# Varying a helical minibinder against a DUF559 domain

The starting design was a helical minibinder of 67 residues, modelled against a DUF559 domain-containing protein from Eubacteriales. All structures and outcomes here came from computation, and none was checked by experiment.

Target sequence: MTQDKIRQMLEELEIPFRYHHFSQKEMEDIPLPIAVWIIPGTENFHADGQTYHRIRKLEIELYTDDKDWELEEKLENILTKHGIAWEQTASEWLQSEKMWESLYEMEV

Starting design: GRRSIRLVLRIYYRRLPPPSRPEVERSFERAIEEGDDERMERLANELEENPDGTPEEIARIFIEVLQ

A model of the two together, with the target as the first chain:
Amino acid sequence: MTQDKIRQMLEELEIPFRYHHFSQKEMEDIPLPIAVWIIPGTENFHADGQTYHRIRKLEIELYTDDKDWELEEKLENILTKHGIAWEQTASEWLQSEKMWESLYEMEV
Amino acid sequence: GRRSIRLVLRIYYRRLPPPSRPEVERSFERAIEEGDDERMERLANELEENPDGTPEEIARIFIEVLQ
């Protein structure tokens, strides 16, 4: 999947989302829930010094005031609709920030 | 607000390379527990002033400011 297609897919969540991070000003102005997405790397198949196949890793982070079962299900359904095999790697309370964090990993 | 700065820093914390996270986590949690808002604000400002945003540079800034 291209970055443009990932961005278009994430628009279906209908919440604010940013690549890599939000700025301080944005965080003052934008209430939770929000999402962050990251492409940390590409896995490639190599033979004879050439790349034959490209798989992008995608990480999605949800930040909510409390555990938001409905928003998590919405994201999961969107990913499944686009044919993505996702895994939720964490869903936990962050006491220091007083918010909920749900982490997702997938290949696209 | 104070929550907004903490959220910004949590998101940058997730950008850290995994080997750097244990060292930063202890100092980050200490700064939060002590209510060191000025240090946390300085950290957020320095992270935003770094347009390259590489994982290694993010780690350097965290370590430098939180020491």
């Amino acid at each position: 999947m291209t970055q443009d297609k990932i961005r278009q897919m994430l628009e279906e969540l209908e919440i604010p989302f940013r690549y890599h991070h939000f700025s301080q000003k944005e965080m003052e102005d934008i209430p939770l829930p929000i999402a962050v997405w990251i492409i940390p790397g590409t896995e490639n198949f190599h033979a004879d010094g050439q790349t034959y196949h490209r798989i992008r890793k995608l990480e999605i982070e949800l930040y909510t005031d409390d555990k938001d079962w409905e928003l998590e299900e919405k994201l999961e359904n969107i990913l499944t609709k686009h044919g993505i095999a996702w895994e939720q790697t964490a869903s936990e309370w962050l006491q220091s920030e007083k918010m909920w964090e749900s982490l997702y990993e997938m290949e696209v | 607000g104070r929550r907004s700065i903490r959220l910004v820093l949590r998101i940058y914390y997730r950008r850290l390379p995994p080997p750097s996270r244990p060292e930063v986590e202890r100092s980050f949690e200490r700064a939060i527990e002590e209510g060191d808002d000025e240090r946390m604000e300085r950290l957020a400002n320095e992270l935003e002033e770094n347009p390259d945003g590489t994982p290694e540079e993010i780690a350097r800034i965290f370590i430098e400011v939180l020491q």

The binder laid its first helix across the target's strands and neighbouring loops. Its L7, V8 and I11 covered a largely nonpolar patch that included target M27, V36, Y63 and M99, while its R3, R10, R14 and R15 paired with surrounding acidic residues. The second helix touched target S96, and the third met target Q24.

## 1. Position 6

The first replacement was R to A at position 6, in the first helix, where the arginine hydrogen-bonded to the backbone of target S96. The variant ranked better and became the running best. Alanine only grazed target E97, but binder L7, R10 and E29 gained contacts with target I34, Y63 and S96, respectively. Removing a long side chain may have let the helices settle closer.

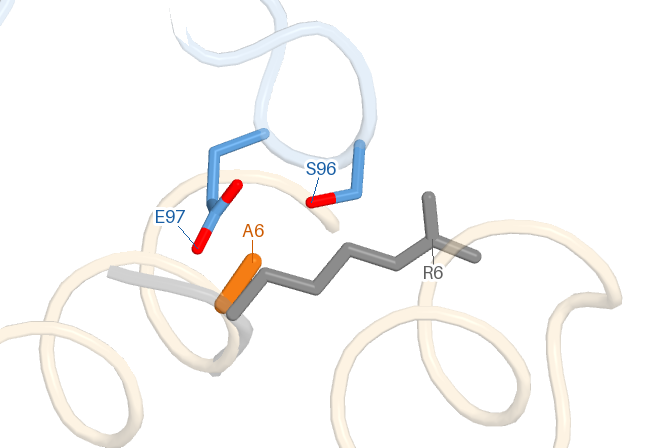
R to A at position 6 near target S96 and E97, with the old side chain gray, the new one orange and target residues blue. The close-ups each come from a single predicted structure, whose polar contacts are dashed; the discussion ignores those that don't recur across predictions.

## 2. Positions 33 and 48

This variant combined E to N at position 33 with E to L at position 48. Binder E33 rested on target S96, while E48 lay against target S23 and hydrogen-bonded to the backbone and side chain of Q24. Predicted affinity was far lower. N33 made no stable contact, and L48 touched target Q24 and M27 without the hydrogen bonds. Losing that polar anchor was a plausible cause, though neither replacement was tried alone.

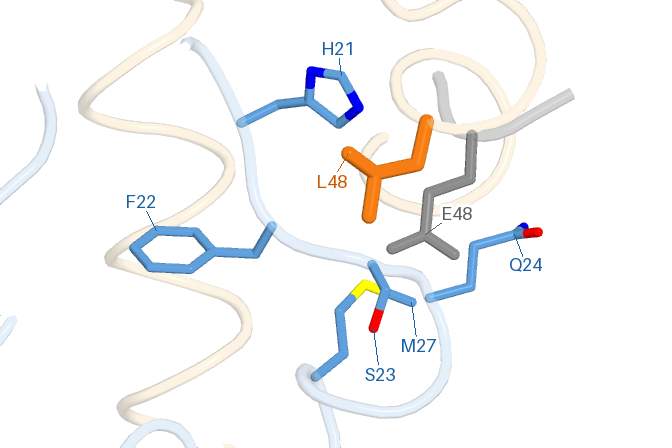
E to L at position 48, with target S23, Q24 and M27.

## 3. Positions 11 and 32

Next came I to F at position 11 and I to T at position 32. Binder I11 sat on target H21, V36 and Y63, and I32 on S96 and E97. The result was a much poorer predicted binder. F11 reached additional target residues, F22, M27 and I34, while T32 kept only S96, and binder E29 and E33 lost that serine. The ring may have been too bulky, or threonine may have loosened the second helix.

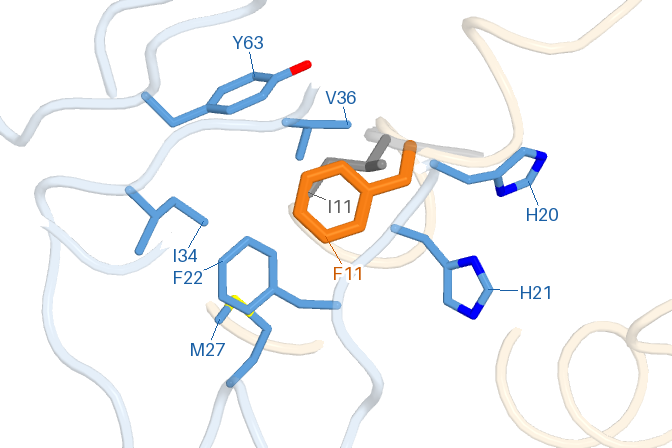
I to F at position 11, among target H21, F22, M27, I34, V36 and Y63.

## 4. Positions 3 and 48

R to D at position 3 accompanied E to I at position 48. The arginine formed a salt bridge with target D65, and the glutamate held Q24. The variant ranked far worse, and its placement on the target was uncertain. Aspartate could have repelled D65, and an isoleucine side chain cannot hydrogen-bond, so either might have contributed.

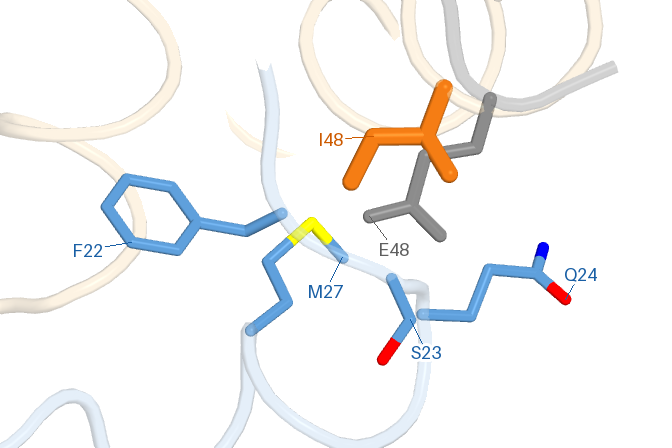
E to I at position 48, near target S23, Q24 and M27.

## 5. Positions 1 and 53

The replacements were G to S at position 1 and G to A at position 53, both at loop sites without steady target contacts. Predicted affinity was higher, and both were carried forward. S1 brushed target E28, A53 stayed clear of the target, and binder R3 gained contact with target M99. These small shifts did not clearly explain the gain, though replacing glycines can stiffen a chain.

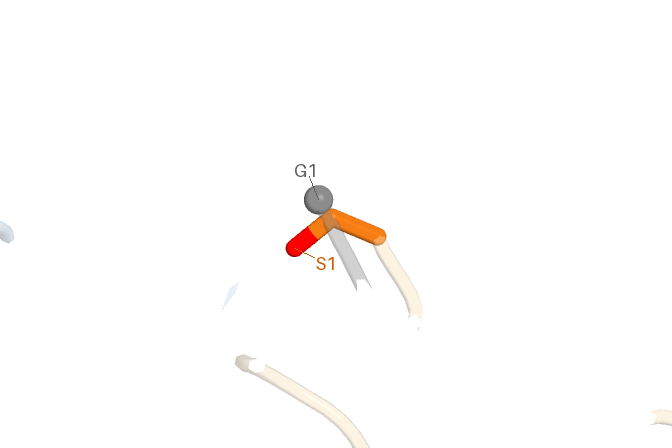
G to S at position 1, with no target residue near enough to draw.

## 6. Positions 28, 41 and 58

This variant carried F to L at position 28, E to Q at position 41 and I to L at position 58, in the second, third and fourth helices. Only F28 had touched the target, lightly, at E97. It was a better predicted binder and became the running best. Q41 hydrogen-bonded to target Q24, neither leucine made steady contact, and binder R10 lost target Y63. The benefit could have come from the new bond or from packing within the binder.

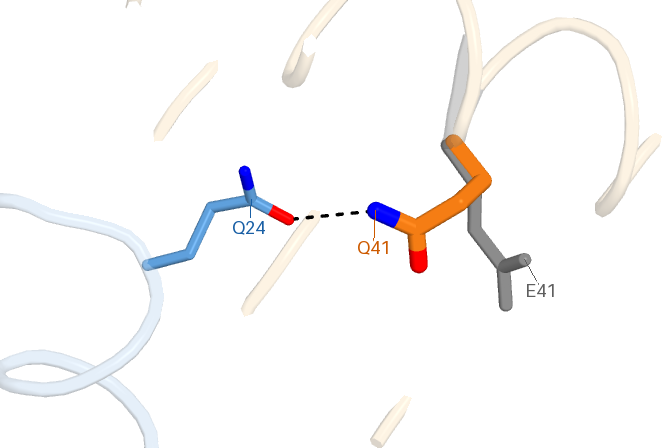
E to Q at position 41, beside target Q24.

## 7. Position 4

S to G at position 4 removed a side chain from a residue that lay against target M27 and hydrogen-bonded to its backbone. The replacement was predicted to be harmless, but brought no gain and was not kept. Glycine scarcely reached M27, suggesting that the serine's bond was dispensable.

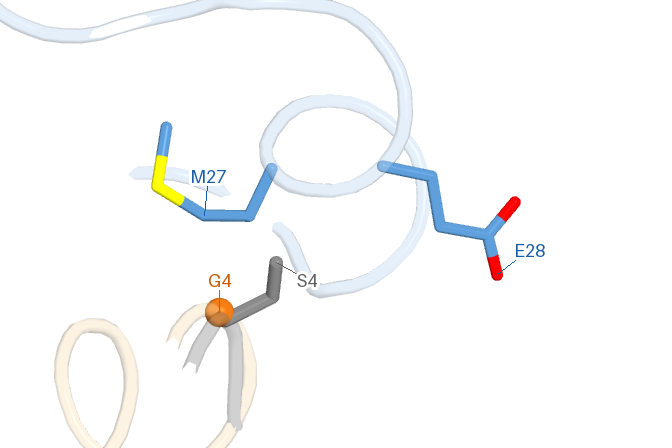
S to G at position 4, near target M27 and E28.

## 8. Positions 33 and 48

E to A at position 33 was paired with E to V at position 48, removing the glutamates that met target S96 and Q24, respectively. The variant ranked far worse. A33 had no lasting contact, V48 touched target Q24 and M27 without hydrogen bonds, and binder S4 and L7 lost M27. As in variant 2, a nonpolar residue at 48 may have let the first helix shift, although position 33 changed both times.

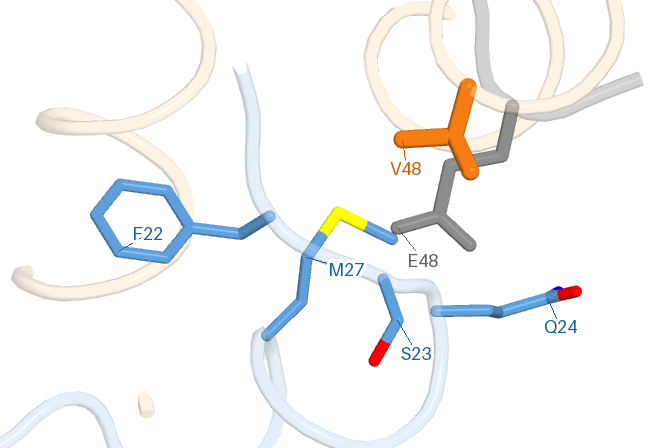
E to V at position 48, with target S23, Q24 and M27.

## 9. Position 8

V to P at position 8 altered a first-helix residue nestled against target Q24 and M27. It was predicted to be very harmful. Proline kept both contacts, but hydrogen bonds from binder S4 to the M27 backbone and from binder E48 to Q24 were lost. Lacking a backbone amide hydrogen, proline probably distorted the helix.

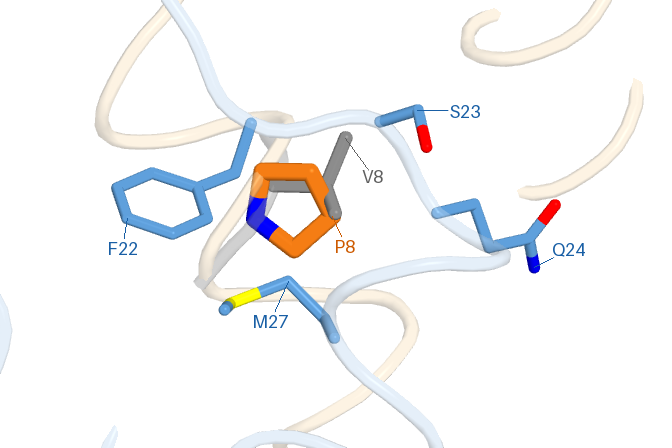
V to P at position 8, against target Q24 and M27.

## 10. Positions 14, 15 and 32

The replacements were R to Y at position 14, R to G at position 15 and I to N at position 32. Binder R14 formed salt bridges with target E92 and E101. R15 paired with E61, hydrogen-bonded to the H20 backbone and touched I38, while I32 covered S96 and E97. Predicted affinity fell steeply, and no reliable pose emerged. Removing both positive charges from an acidic region was a likely contributor, though not an isolated one.

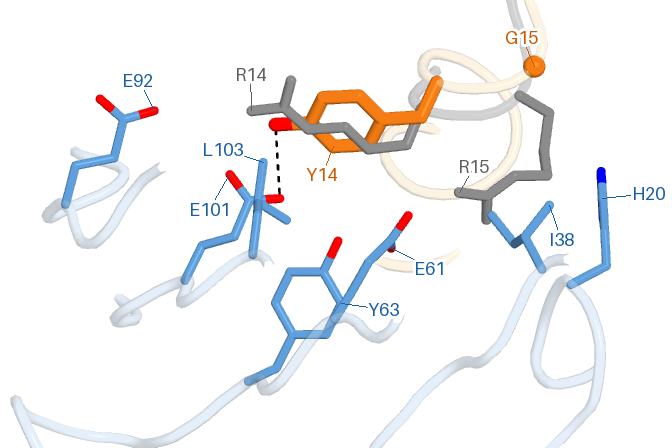
R to Y at position 14 and R to G at position 15, near target H20, I38, E61, E92 and E101.

## 11. Position 12

Y to R at position 12 exchanged a residue that both leaned on and hydrogen-bonded to target H21. This variant ranked far worse. Arginine still touched H21 but lacked the hydrogen bond, and binder R14 lost target E61 and E92. Another positive charge on this arginine-rich helix may have unsettled its neighbours.

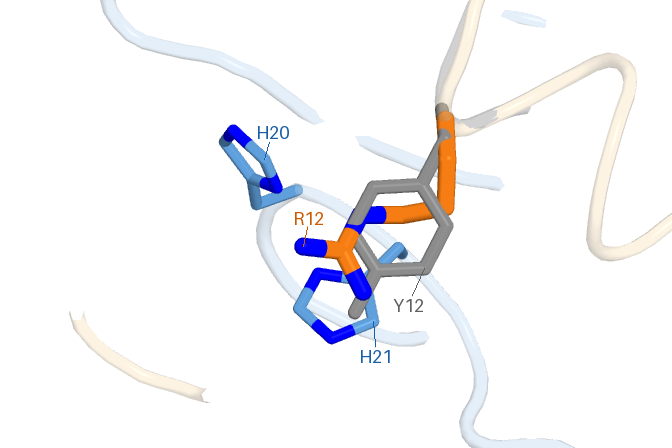
Y to R at position 12, beside target H20 and H21.

## 12. Positions 7 and 12

L to R at position 7 came with Y to Q at position 12. The leucine lay on target M27, Y63 and M99, and the tyrosine on H21. Predicted affinity was essentially unchanged, so the running best stood. R7 kept M27 and M99 and hydrogen-bonded to the backbones of target E97 and K98. Q12 touched H21 without a hydrogen bond, and binder R3 lost its bridge to target D65. The new bonds may have offset the losses, or neutral glutamine may simply have been tolerated.

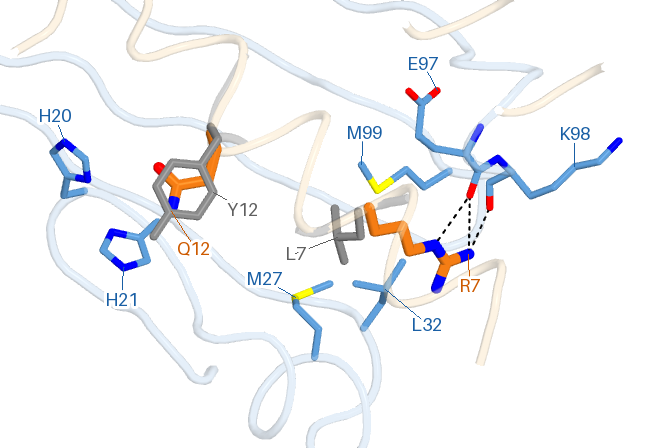
L to R at position 7 and Y to Q at position 12, with target H21, M27, E97, K98 and M99.

## 13. Positions 32 and 48

I to Y at position 32 and E to Y at position 48 put aromatic rings at sites that met target S96 and E97, and S23 and Q24, respectively. The variant was a far poorer predicted binder, with no dependable placement. Either ring might have crowded the interface, and tyrosine was unlikely to reproduce the glutamate's hydrogen bonds.

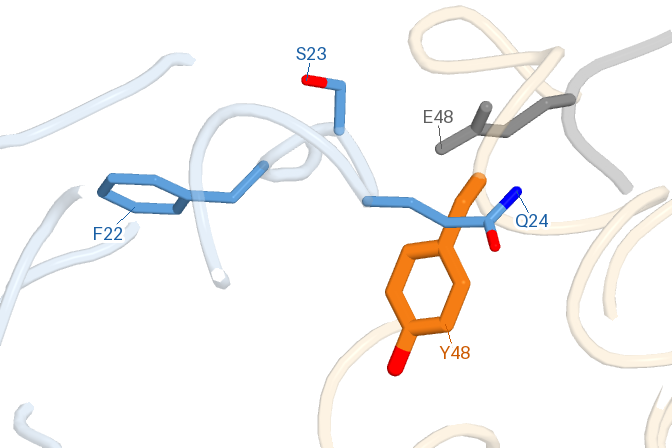
E to Y at position 48 near target S23 and Q24, with the variant laid onto the earlier design's pose.

## 14. Positions 12, 15 and 32

This variant combined Y to W at position 12, R to Q at position 15 and I to T at position 32. The old residues had engaged target H21; H20, I38 and E61; and S96 and E97, respectively. It ranked worse. W12 covered H20 and H21 but made no hydrogen bond, Q15 kept H20 and I38 but lost the E61 salt bridge, and T32 lost E97. Binder R14 also lost target E92. Weaker charge pairing may have accounted for part of the decline.

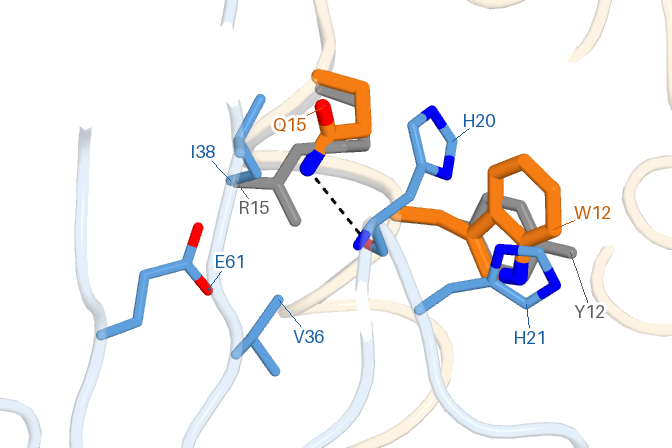
Y to W at position 12 and R to Q at position 15, near target H20, H21, I38 and E61.

## 15. Position 41

Q to E at position 41 restored the starting residue in place of the glutamine that hydrogen-bonded to target Q24. The variant ranked about the same and was not adopted. Glutamate made no steady contact, so that bond apparently mattered little, and the gain in variant 6 more likely involved one or both leucines.

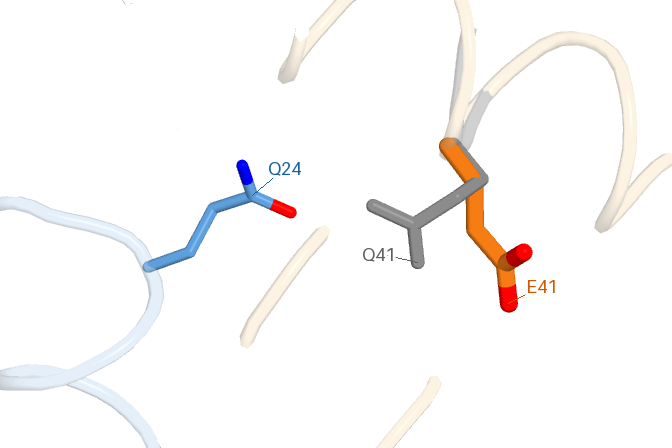
Q to E at position 41, near target Q24.

## 16. Position 3

R to I at position 3 removed an arginine that paired with target D65, hydrogen-bonded to the K98 backbone and touched M99. Predicted affinity was much lower. Isoleucine sat instead among target F22, M27, I30 and I34, while binder S4 and L7 lost M27. Since variant 12 had tolerated losing the D65 bridge, the harm may have come from the nonpolar side chain drawing the helix into a different position.

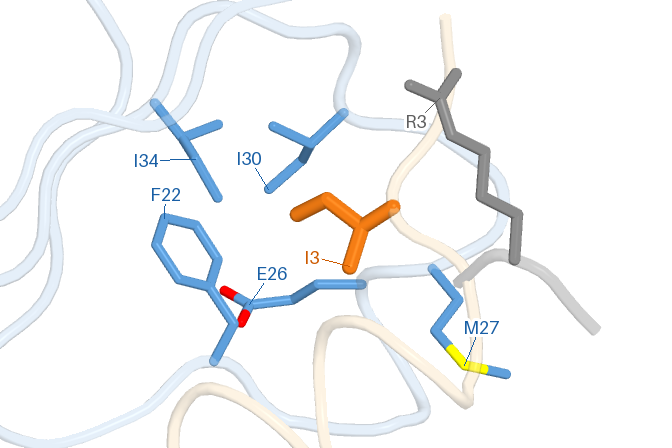
R to I at position 3 among target F22, M27, I30 and I34, with the old binder laid onto the new pose.

## 17. Positions 4, 8 and 12

The replacements were S to G at position 4, V to M at position 8 and Y to V at position 12. The old residues met target M27, Q24 and M27, and H21, respectively. The variant ranked far worse and could not be placed with confidence. Glycine alone had been harmless, which pointed toward crowding by methionine, poor coverage of H21 by valine, or the combination.

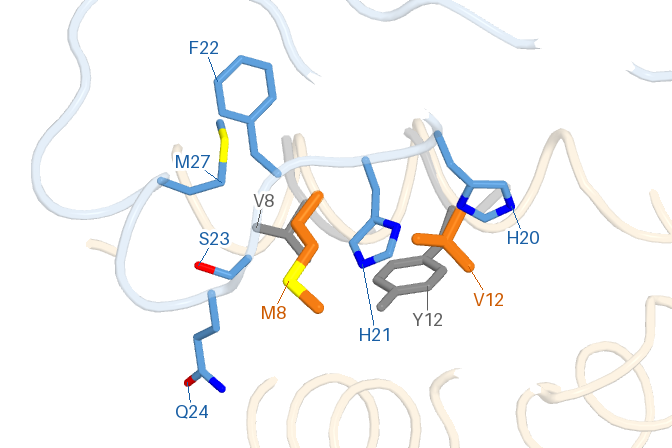
V to M at position 8 and Y to V at position 12, near target H21, Q24 and M27.

## The resulting design and the target's preferences

The best design was variant 6, which carried S1, A6, L28, Q41, A53 and L58. It ranked far better than the start, and its interface was predicted with confidence.

Final design: SRRSIALVLRIYYRRLPPPSRPEVERSLERAIEEGDDERMQRLANELEENPDATPEELARIFIEVLQ

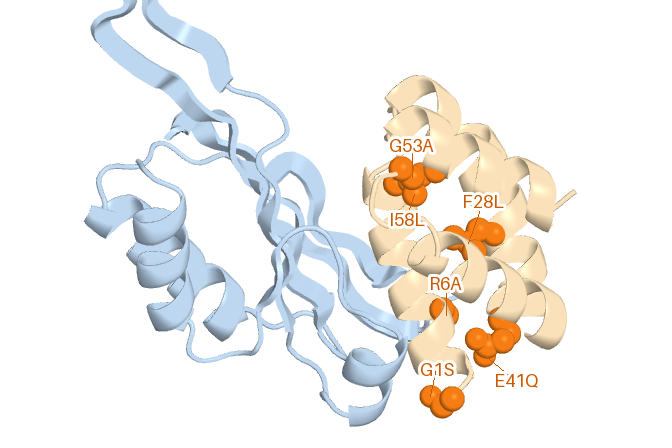
The whole final complex, with the target pale blue, the binder pale orange and side chains that differ from the start as orange spheres.

The predictions favored an intact first helix with aliphatic residues at binder positions 7, 8 and 11, over target M27, V36, Y63 and M99, although arginine at 7 was tolerated alongside glutamine at 12. They favored arginine at 3, alanine over arginine at 6, and tyrosine at 12 against target H21. Arginines at 14 and 15 suited target E61, E92 and E101, while R10, never varied, paired with target E97. Isoleucine at 32 and a hydrogen-bonding glutamate at 48 also appeared worth keeping: every variant that altered either ranked lower, though always with other replacements present. The hydrogen bonds from positions 4 and 41 seemed optional.

The clearest choices to avoid were isoleucine at 3, proline at 8 and arginine at 12, each predicted to be very harmful alone. The modelled gains came instead from modest replacements at the rim of the interface or away from it.